The target is a DUF6968 family protein from Luteibacter: MDNLMELGRVIASRSFESERGSIELLIGLPRPYDDGTDYFCPFQLRGIGDEKVRSAGGVDALQALILGIDRAAMYLSGTPEVRDGRLTFLGNLGIGFGPPTP

The starting binder is a nanobody: QVQLVESGGGLVQAGGSLRLACIASGRTFSSYFMAWFRQAPGKEREFVAAISPSGASAYYGESVKGRFTISRDNAKNTVYLQMNRLKPEDTAVYFCAAVSPYYQFSPSNGGGLFWGQGTQVTVSS

Co-folded model of the target and the binder:
Amino acid sequence: MDNLMELGRVIASRSFESERGSIELLIGLPRPYDDGTDYFCPFQLRGIGDEKVRSAGGVDALQALILGIDRAAMYLSGTPEVRDGRLTFLGNLGIGFGPPTP
Amino acid sequence: QVQLVESGGGLVQAGGSLRLACIASGRTFSSYFMAWFRQAPGKEREFVAAISPSGASAYYGESVKGRFTISRDNAKNTVYLQMNRLKPEDTAVYFCAAVSPYYQFSPSNGGGLFWGQGTQVTVSS
């Protein structure tokens, strides 16, 4: 049973620009669930949306990390900021990461 | 996959107008940035216009700003290019392109993941 999600130690981040200020993605250290069998990778977007900590799970820390990054990309790309073309990274449109496009 | 088919090209006199359409098939049209590019014989492909997934923002090359208008209708999976006050210099094959939000593009240097086959626009003097 998962407890209240905490971001924990931040291991990576990316900042984006929008008209209303900066937006930051924070990736937390993958950690085992309390039952010790699988891992989860927490992430948080600050400056956009509800700022809740979210996560993805995996069979180990590496898989949790990969799936966590992909879930963060999918969540961010669905926001109005991205869909409206109001978010940039290094001056370019698009977020610059995510699952492969088929 | 996304397939893109352009239409509406043709021959027009200078000063005239033309409206191009690009119909997309496949999933997730509304998730993509859409763009128009053009290529005249012997020249490099040139960015013309782009539009955000929702349609809220549009971007134009300097040579067409004020004369061309890009728009999209996500219900019809179609992006349009309204071209007014056409000049002989606008003569080119016009290509529709789609760019995933997971990739980076610049309005001035944008590229595409998927491309149409193009439609010829010829502006006579």

Residues are numbered sequentially along each chain, not by an antibody scheme. All structures and binding effects here are computed predictions, not experimental measurements.

The site combines a helical region of the target, including A73, M74, S77, R83 and D84, with the loop from G85 to P102. The binder's CDR2 gathers around target R83 and D84, hydrogen bonding through S52, S54 and S57. Its CDR3 runs along the backbone of target L93 to F97, with binder Y102 lying between helix and loop. Each candidate is built on the best design so far, called the reference, and compared with it.

## Candidate 1

S30D/Y32A/S52E/S106I gives a far poorer predicted binder, which cannot be placed reliably on the target. In the reference, binder S52 sits against target D84 and hydrogen bonds to its backbone, so a glutamate would plausibly bring both crowding and charge repulsion. The other edits may share the blame.

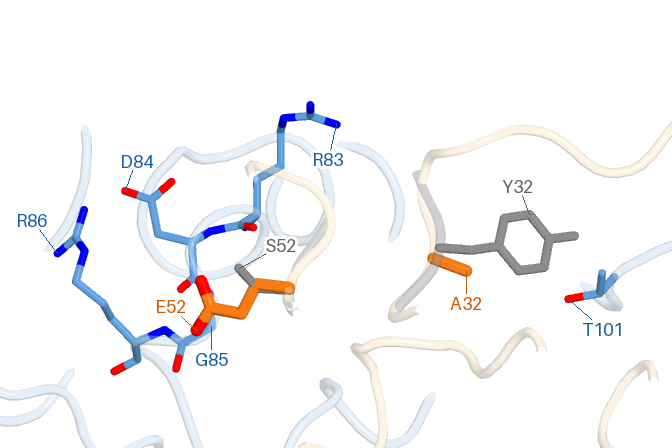
S52E and Y32A laid onto the reference pose near target R83, D84 and T101, with old side chains gray, new ones orange and target residues blue. In every panel, a dashed line is a polar contact in that particular model; the description keeps to bonds found in a majority of the models.

## Candidate 2

With S30T/S31A/Y102F, predicted affinity is essentially unchanged, and the reference stays. Binder T30 keeps the backbone hydrogen bond to target R83. F102 retains the tyrosine's contacts, suggesting that the ring matters more than the hydroxyl. Binder A31 and F102 also reach target P102, while binder F114 loses target T101, with no net benefit.

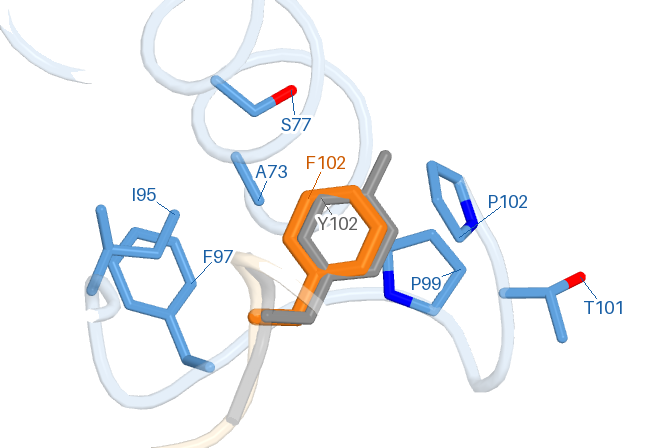
Y102F among target A73, S77, I95, F97 and P99.

## Candidate 3

S31Y/F33M/S52H/S100N is predicted to be very harmful, and no dependable complex emerges. Binder F33 normally rests on target G85 and L93, and S100 hydrogen bonds to target T101. Either contact could suffer, and position 52 again receives a larger side chain where there may be little room beside target D84.

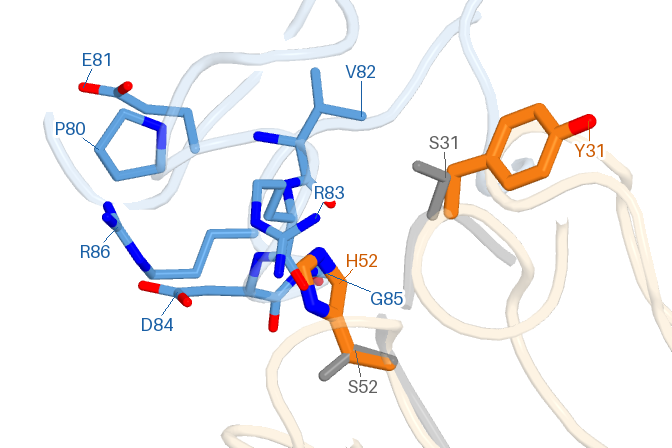
S31Y and S52H laid onto the reference pose beside target P80 to R86.

## Candidate 4

Predicted affinity is much lower for P53S/S54P/Y102F, and the binding mode is uncertain. Y102F is tolerated in candidate 2, which points toward the CDR2 edits. Binder S54 hydrogen bonds to the target's R83 backbone and to D84. Proline has neither a hydroxyl nor an amide hydrogen, and shifting it by one position could also reshape the turn.

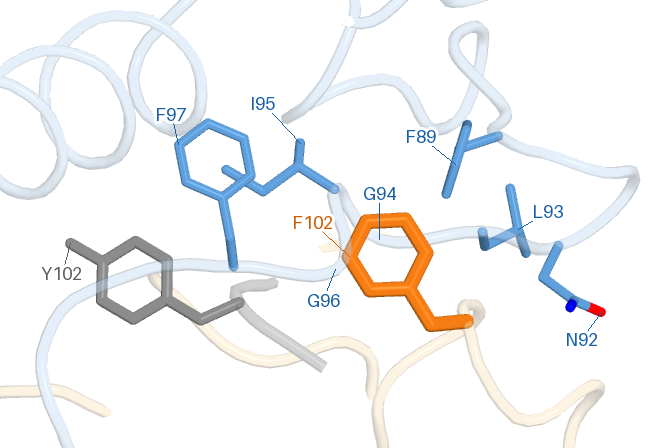
Y102F laid onto the reference pose, with target F89 and N92 to F97.

## Candidate 5

S31Y/S54N/Y102N/F114R makes a much poorer predicted binder, without a trustworthy placement. The binder's Y102 normally touches target A73, M74, I95, F97 and P99, a hydrophobic surface that a small polar asparagine is unlikely to cover. Position 54 changes too, however, so the ring's contribution is not isolated.

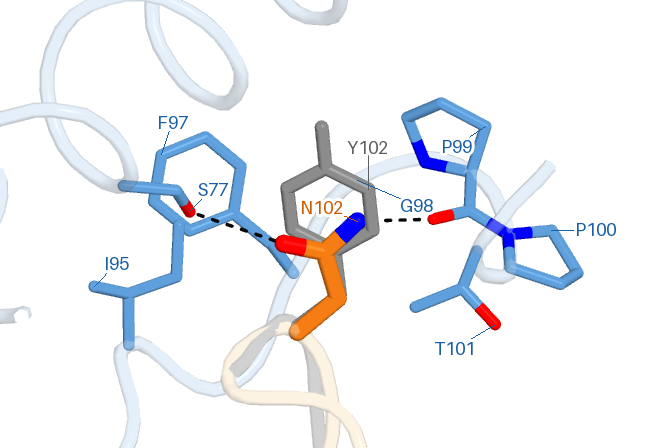
Y102N near target S77, I95, F97 and P99.

## Candidate 6

S57H alone is predicted to be very harmful, leaving no convincing pose. Binder S57 hydrogen bonds to the backbone of target D84. An imidazole probably cannot reproduce that short-range geometry, and its bulk may push CDR2 away.

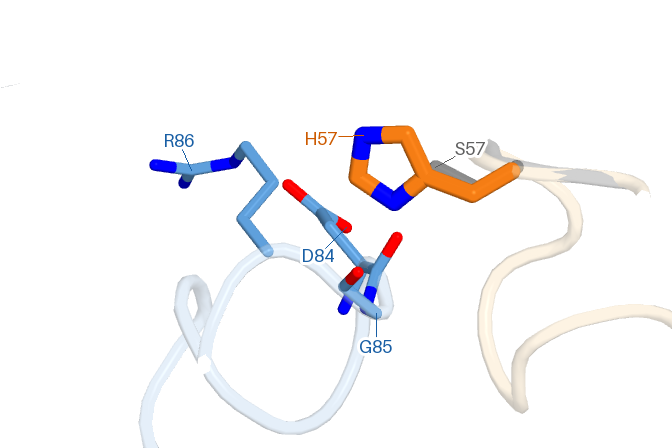
S57H laid onto the reference pose beside target D84, G85 and R86.

## Candidate 7

S31N/Y103G/S106N is a better predicted binder and becomes the reference. All three original side chains only graze the target. Now binder N31 hydrogen bonds to target R83 and N106 to target N92, while G103 pairs with the backbone of target I95 and G96. Binder S52 loses its hydrogen bond to target D84.

The asparagines reach farther than serine, and glycine may let the two main chains approach each other, though the gain belongs to the edits as a group.

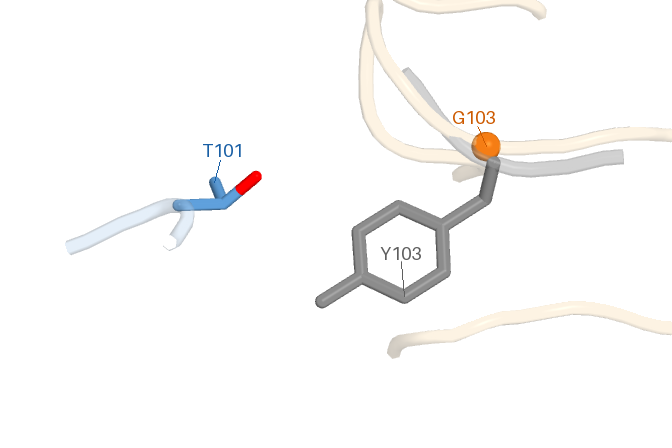
Y103G near target T101.

## Candidate 8

Predicted affinity is higher with P53I/G111A/L113F/F114Y, and all four edits are carried forward. Binder I53 still lies against target R83 and adds a main-chain hydrogen bond to it, plausibly because replacing proline frees an amide hydrogen. The bond from binder S52 to target D84 also returns. A111 and F113 have no persistent target contact, and Y114 only brushes target T101 and P102. Position 53 offers the clearest explanation, but it is not tested alone.

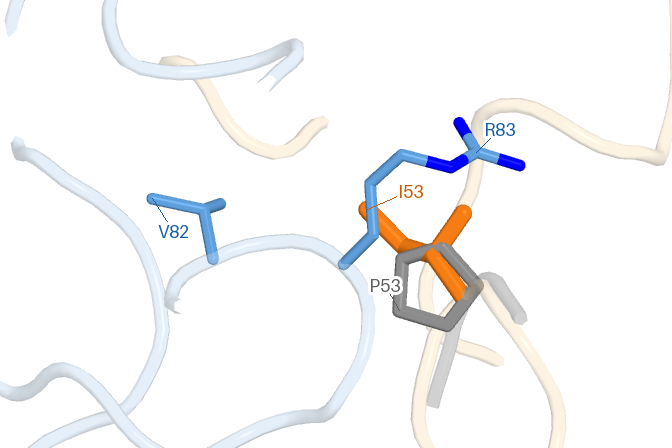
P53I beside target V82 and R83.

## Candidate 9

I53N/S54N/A56R/Q104V has much lower predicted affinity and no well-defined pose. Three edits fall in the turn that grips target R83 and D84. The fourth removes binder Q104, which reaches target F89 and N92 and hydrogen bonds to the backbone of L93 and G94. Valine lacks both that reach and that polarity, so both halves of the interface may be disturbed.

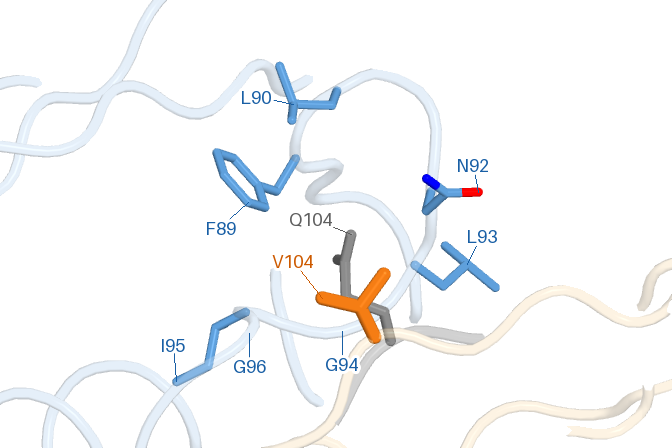
Q104V against target F89 and N92 to G96.

## Candidate 10

F105Y gives a far poorer predicted binder. The tyrosine keeps the packing and main-chain hydrogen bond with target L93, so its own contacts do not explain the drop. Elsewhere, binder F33 leaves L93, and binder S30 and N31 lose their bonds to target R83. Accommodating the hydroxyl may shift CDR1.

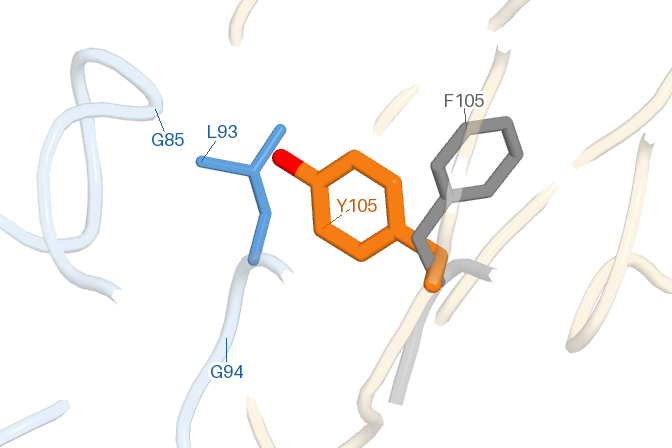
F105Y beside target G85, L93 and G94.

## Candidate 11

S30Y is predicted to be harmless but brings no gain, and it is not kept. Binder position 30 hydrogen bonds to target R83 through its backbone, which probably explains why serine, threonine and tyrosine all serve.

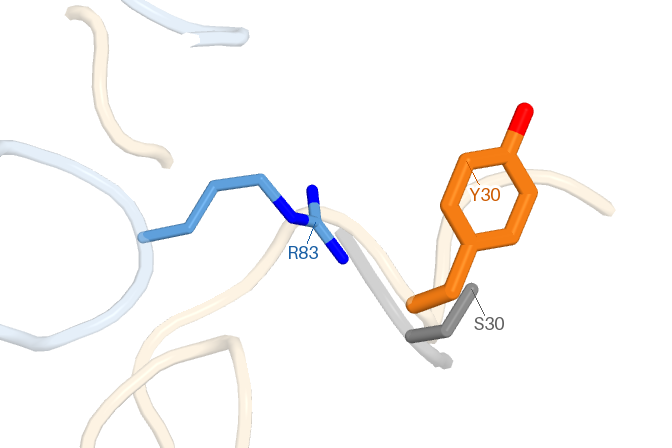
S30Y near target R83.

## Candidate 12

With S57P, predicted affinity is much lower. The proline touches target D84 but cannot donate the serine's hydrogen bond. Binder S52 also loses its bond to D84, and S30 its bond to target R83; a new one between binder Y102 and target S77 does not compensate. Together with S57H, this suggests that position 57 needs a small hydrogen-bond donor.

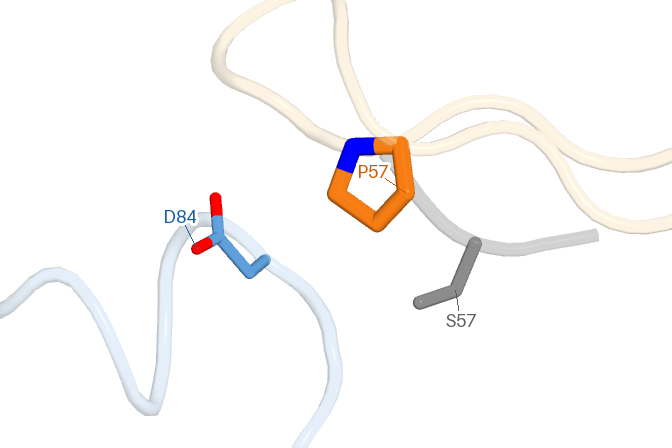
S57P against target D84.

## Candidate 13

Y32T/F33S/S54H/F105I is predicted to be very harmful, and its placement is unreliable. In the reference, binder F33 and F105 both lean on target L93, and Y32 on target T101. Removing those rings probably strips away useful packing, while histidine at 54 may disrupt the bonds to target R83 and D84.

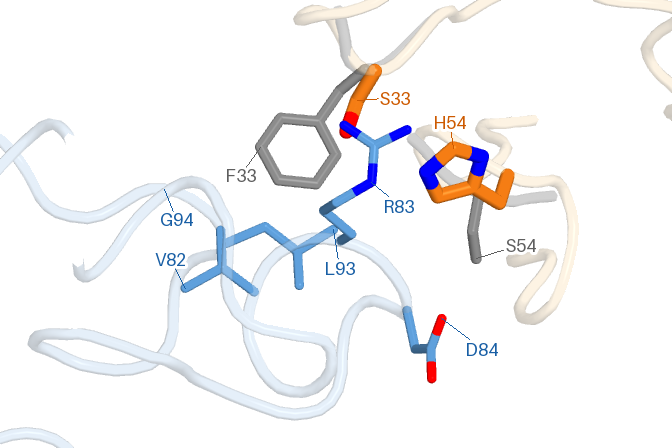
S54H and F33S laid onto the reference pose near target R83, D84, L93 and G94.

## Candidate 14

G112D is predicted to be helpful and enters the reference. Neither glycine nor aspartate at this binder position makes lasting contact with the target, so the contacts do not explain the gain. An effect on CDR3 conformation or on longer-range electrostatics is conceivable.

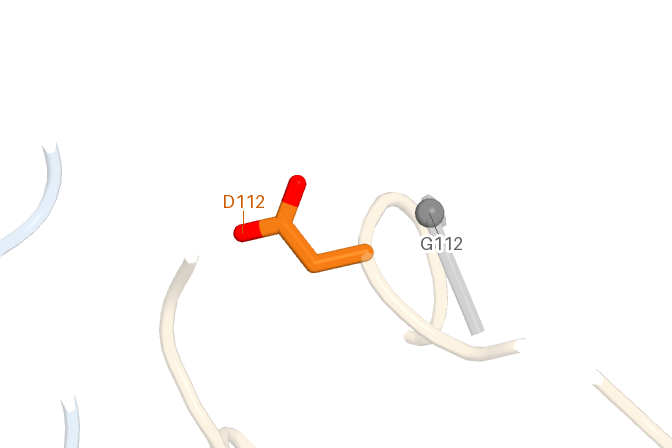
G112D, with no target residue close enough to be drawn.

## Candidate 15

S30N/Y59L/S100T is a much poorer predicted binder. N30 keeps its backbone bond to target R83, and T100, like the serine, only skims target T101. Binder L59 still touches target L93 but loses the tyrosine's hydrogen bond to the backbone of target G85, making it the likeliest culprit. Binder Y102 and G103 also lose contact with target I95, and although new contacts form elsewhere, they appear not to make up for this.

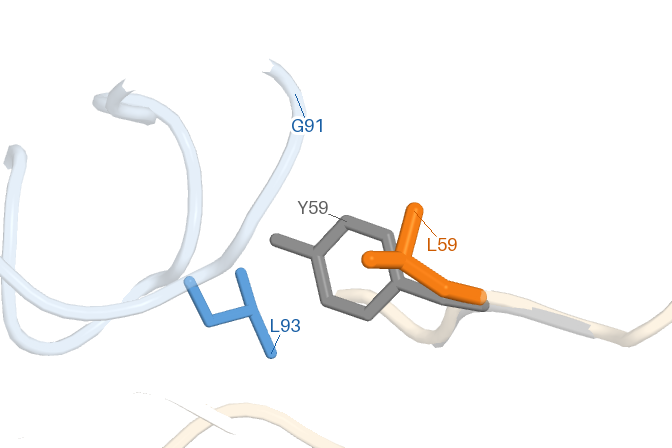
Y59L near target G91 and L93, with the old binder laid onto the new pose.

## Candidate 16

Predicted affinity is lower with G103Y/N106S/Y114F, which restores three starting residues. Binder Y103 and F114 settle against target T101, but position 103 gives up its backbone pairing with target I95 and G96. S106 makes only slight contact with target N92, and binder Q104 loses its hydrogen bond to that residue. As in candidate 7, a close fit along the target loop seems worth more than aromatic bulk at 103.

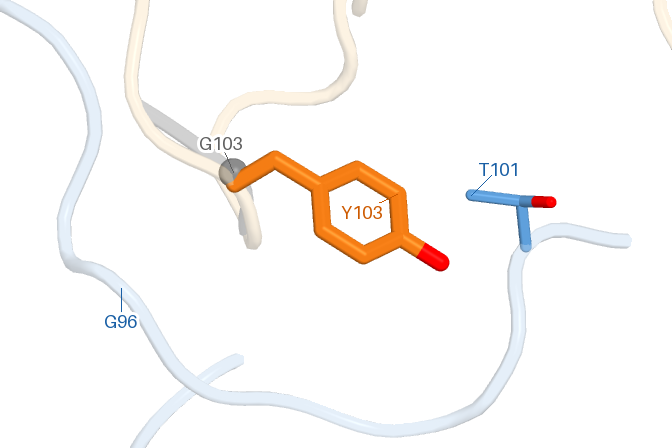
G103Y near target G96 and T101.

## Candidate 17

Y32W/S52E/A56K/N106Y is predicted to be very harmful, with no credible docking. Every edit enlarges a side chain. Binder S52 and A56 both sit against target D84, and N106 against target N92. Lysine might attract D84, but it does not rescue this combination. Every candidate that enlarges S52 fares badly, though always alongside other edits.

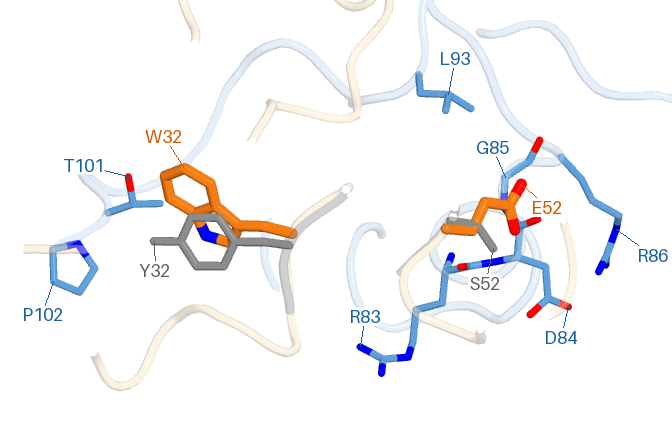
Y32W and S52E laid onto the reference pose near target R83, D84, T101 and P102.

## Candidate 18

For R27L/Y32R/Y114K, predicted affinity is far lower. In the reference, binder R27 rests on target P102, while Y32 and Y114 lightly touch target T101 and P102. None of their replacements keeps a steady contact. Binder P101 also loses its packing with target S77 and its backbone bond to target I95, so these peripheral residues may help hold CDR3 in place.

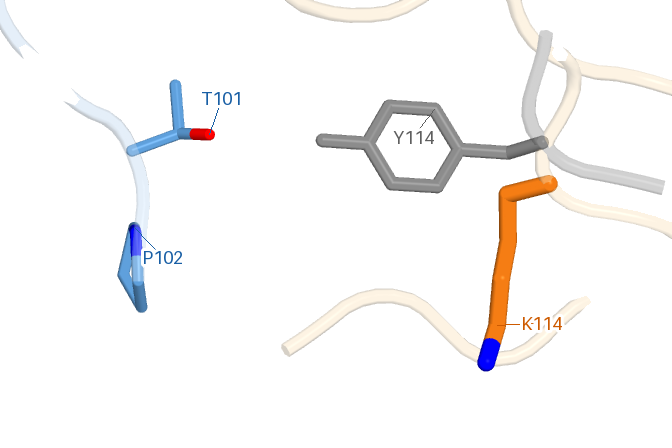
Y114K near target T101 and P102.

## The final design

The best design is candidate 14, a far better predicted binder than the start, with a confidently modelled interface. It carries S31N/P53I/Y103G/S106N/G111A/G112D/L113F/F114Y.

Its sequence is: QVQLVESGGGLVQAGGSLRLACIASGRTFSNYFMAWFRQAPGKEREFVAAISISGASAYYGESVKGRFTISRDNAKNTVYLQMNRLKPEDTAVYFCAAVSPYGQFNPSNGADFYWGQGTQVTVSS

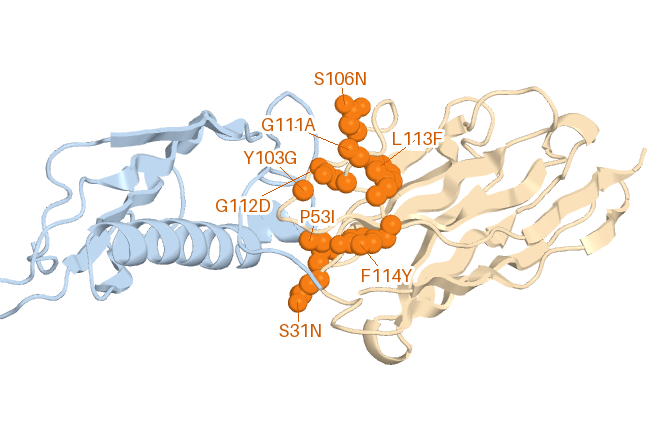
The final complex, with the target pale blue, the binder pale orange and side chains that differ from the start as orange spheres.

## What this target wants

The predictions favor a binder that satisfies the target's exposed backbone in two places. Around target R83 to G85, that means small residues at binder 52, 54, 56 and 57, with the firmest evidence for serine at 57. A free backbone amide at 53, asparagine at 31 and a hydrogen-bonding tyrosine at 59 also appear useful, although none is tested alone.

Along target N92 to F97, they favor a close-running CDR3: an aromatic ring at binder 102 for the hydrophobic patch, glycine at 103 for backbone pairing, and amide side chains at 104 and 106. Phenylalanines at binder 33 and 105 cover target L93. Aspartate at 112 is favored without any direct contact, while position 30 accepts varied side chains.

The predictions argue against bulk at binder 52, 54, 56 and 57, proline at 54 or 57, and even an added hydroxyl on F105. They also caution against removing the ring at 102 or replacing the rim residues R27, Y32 and Y114 together.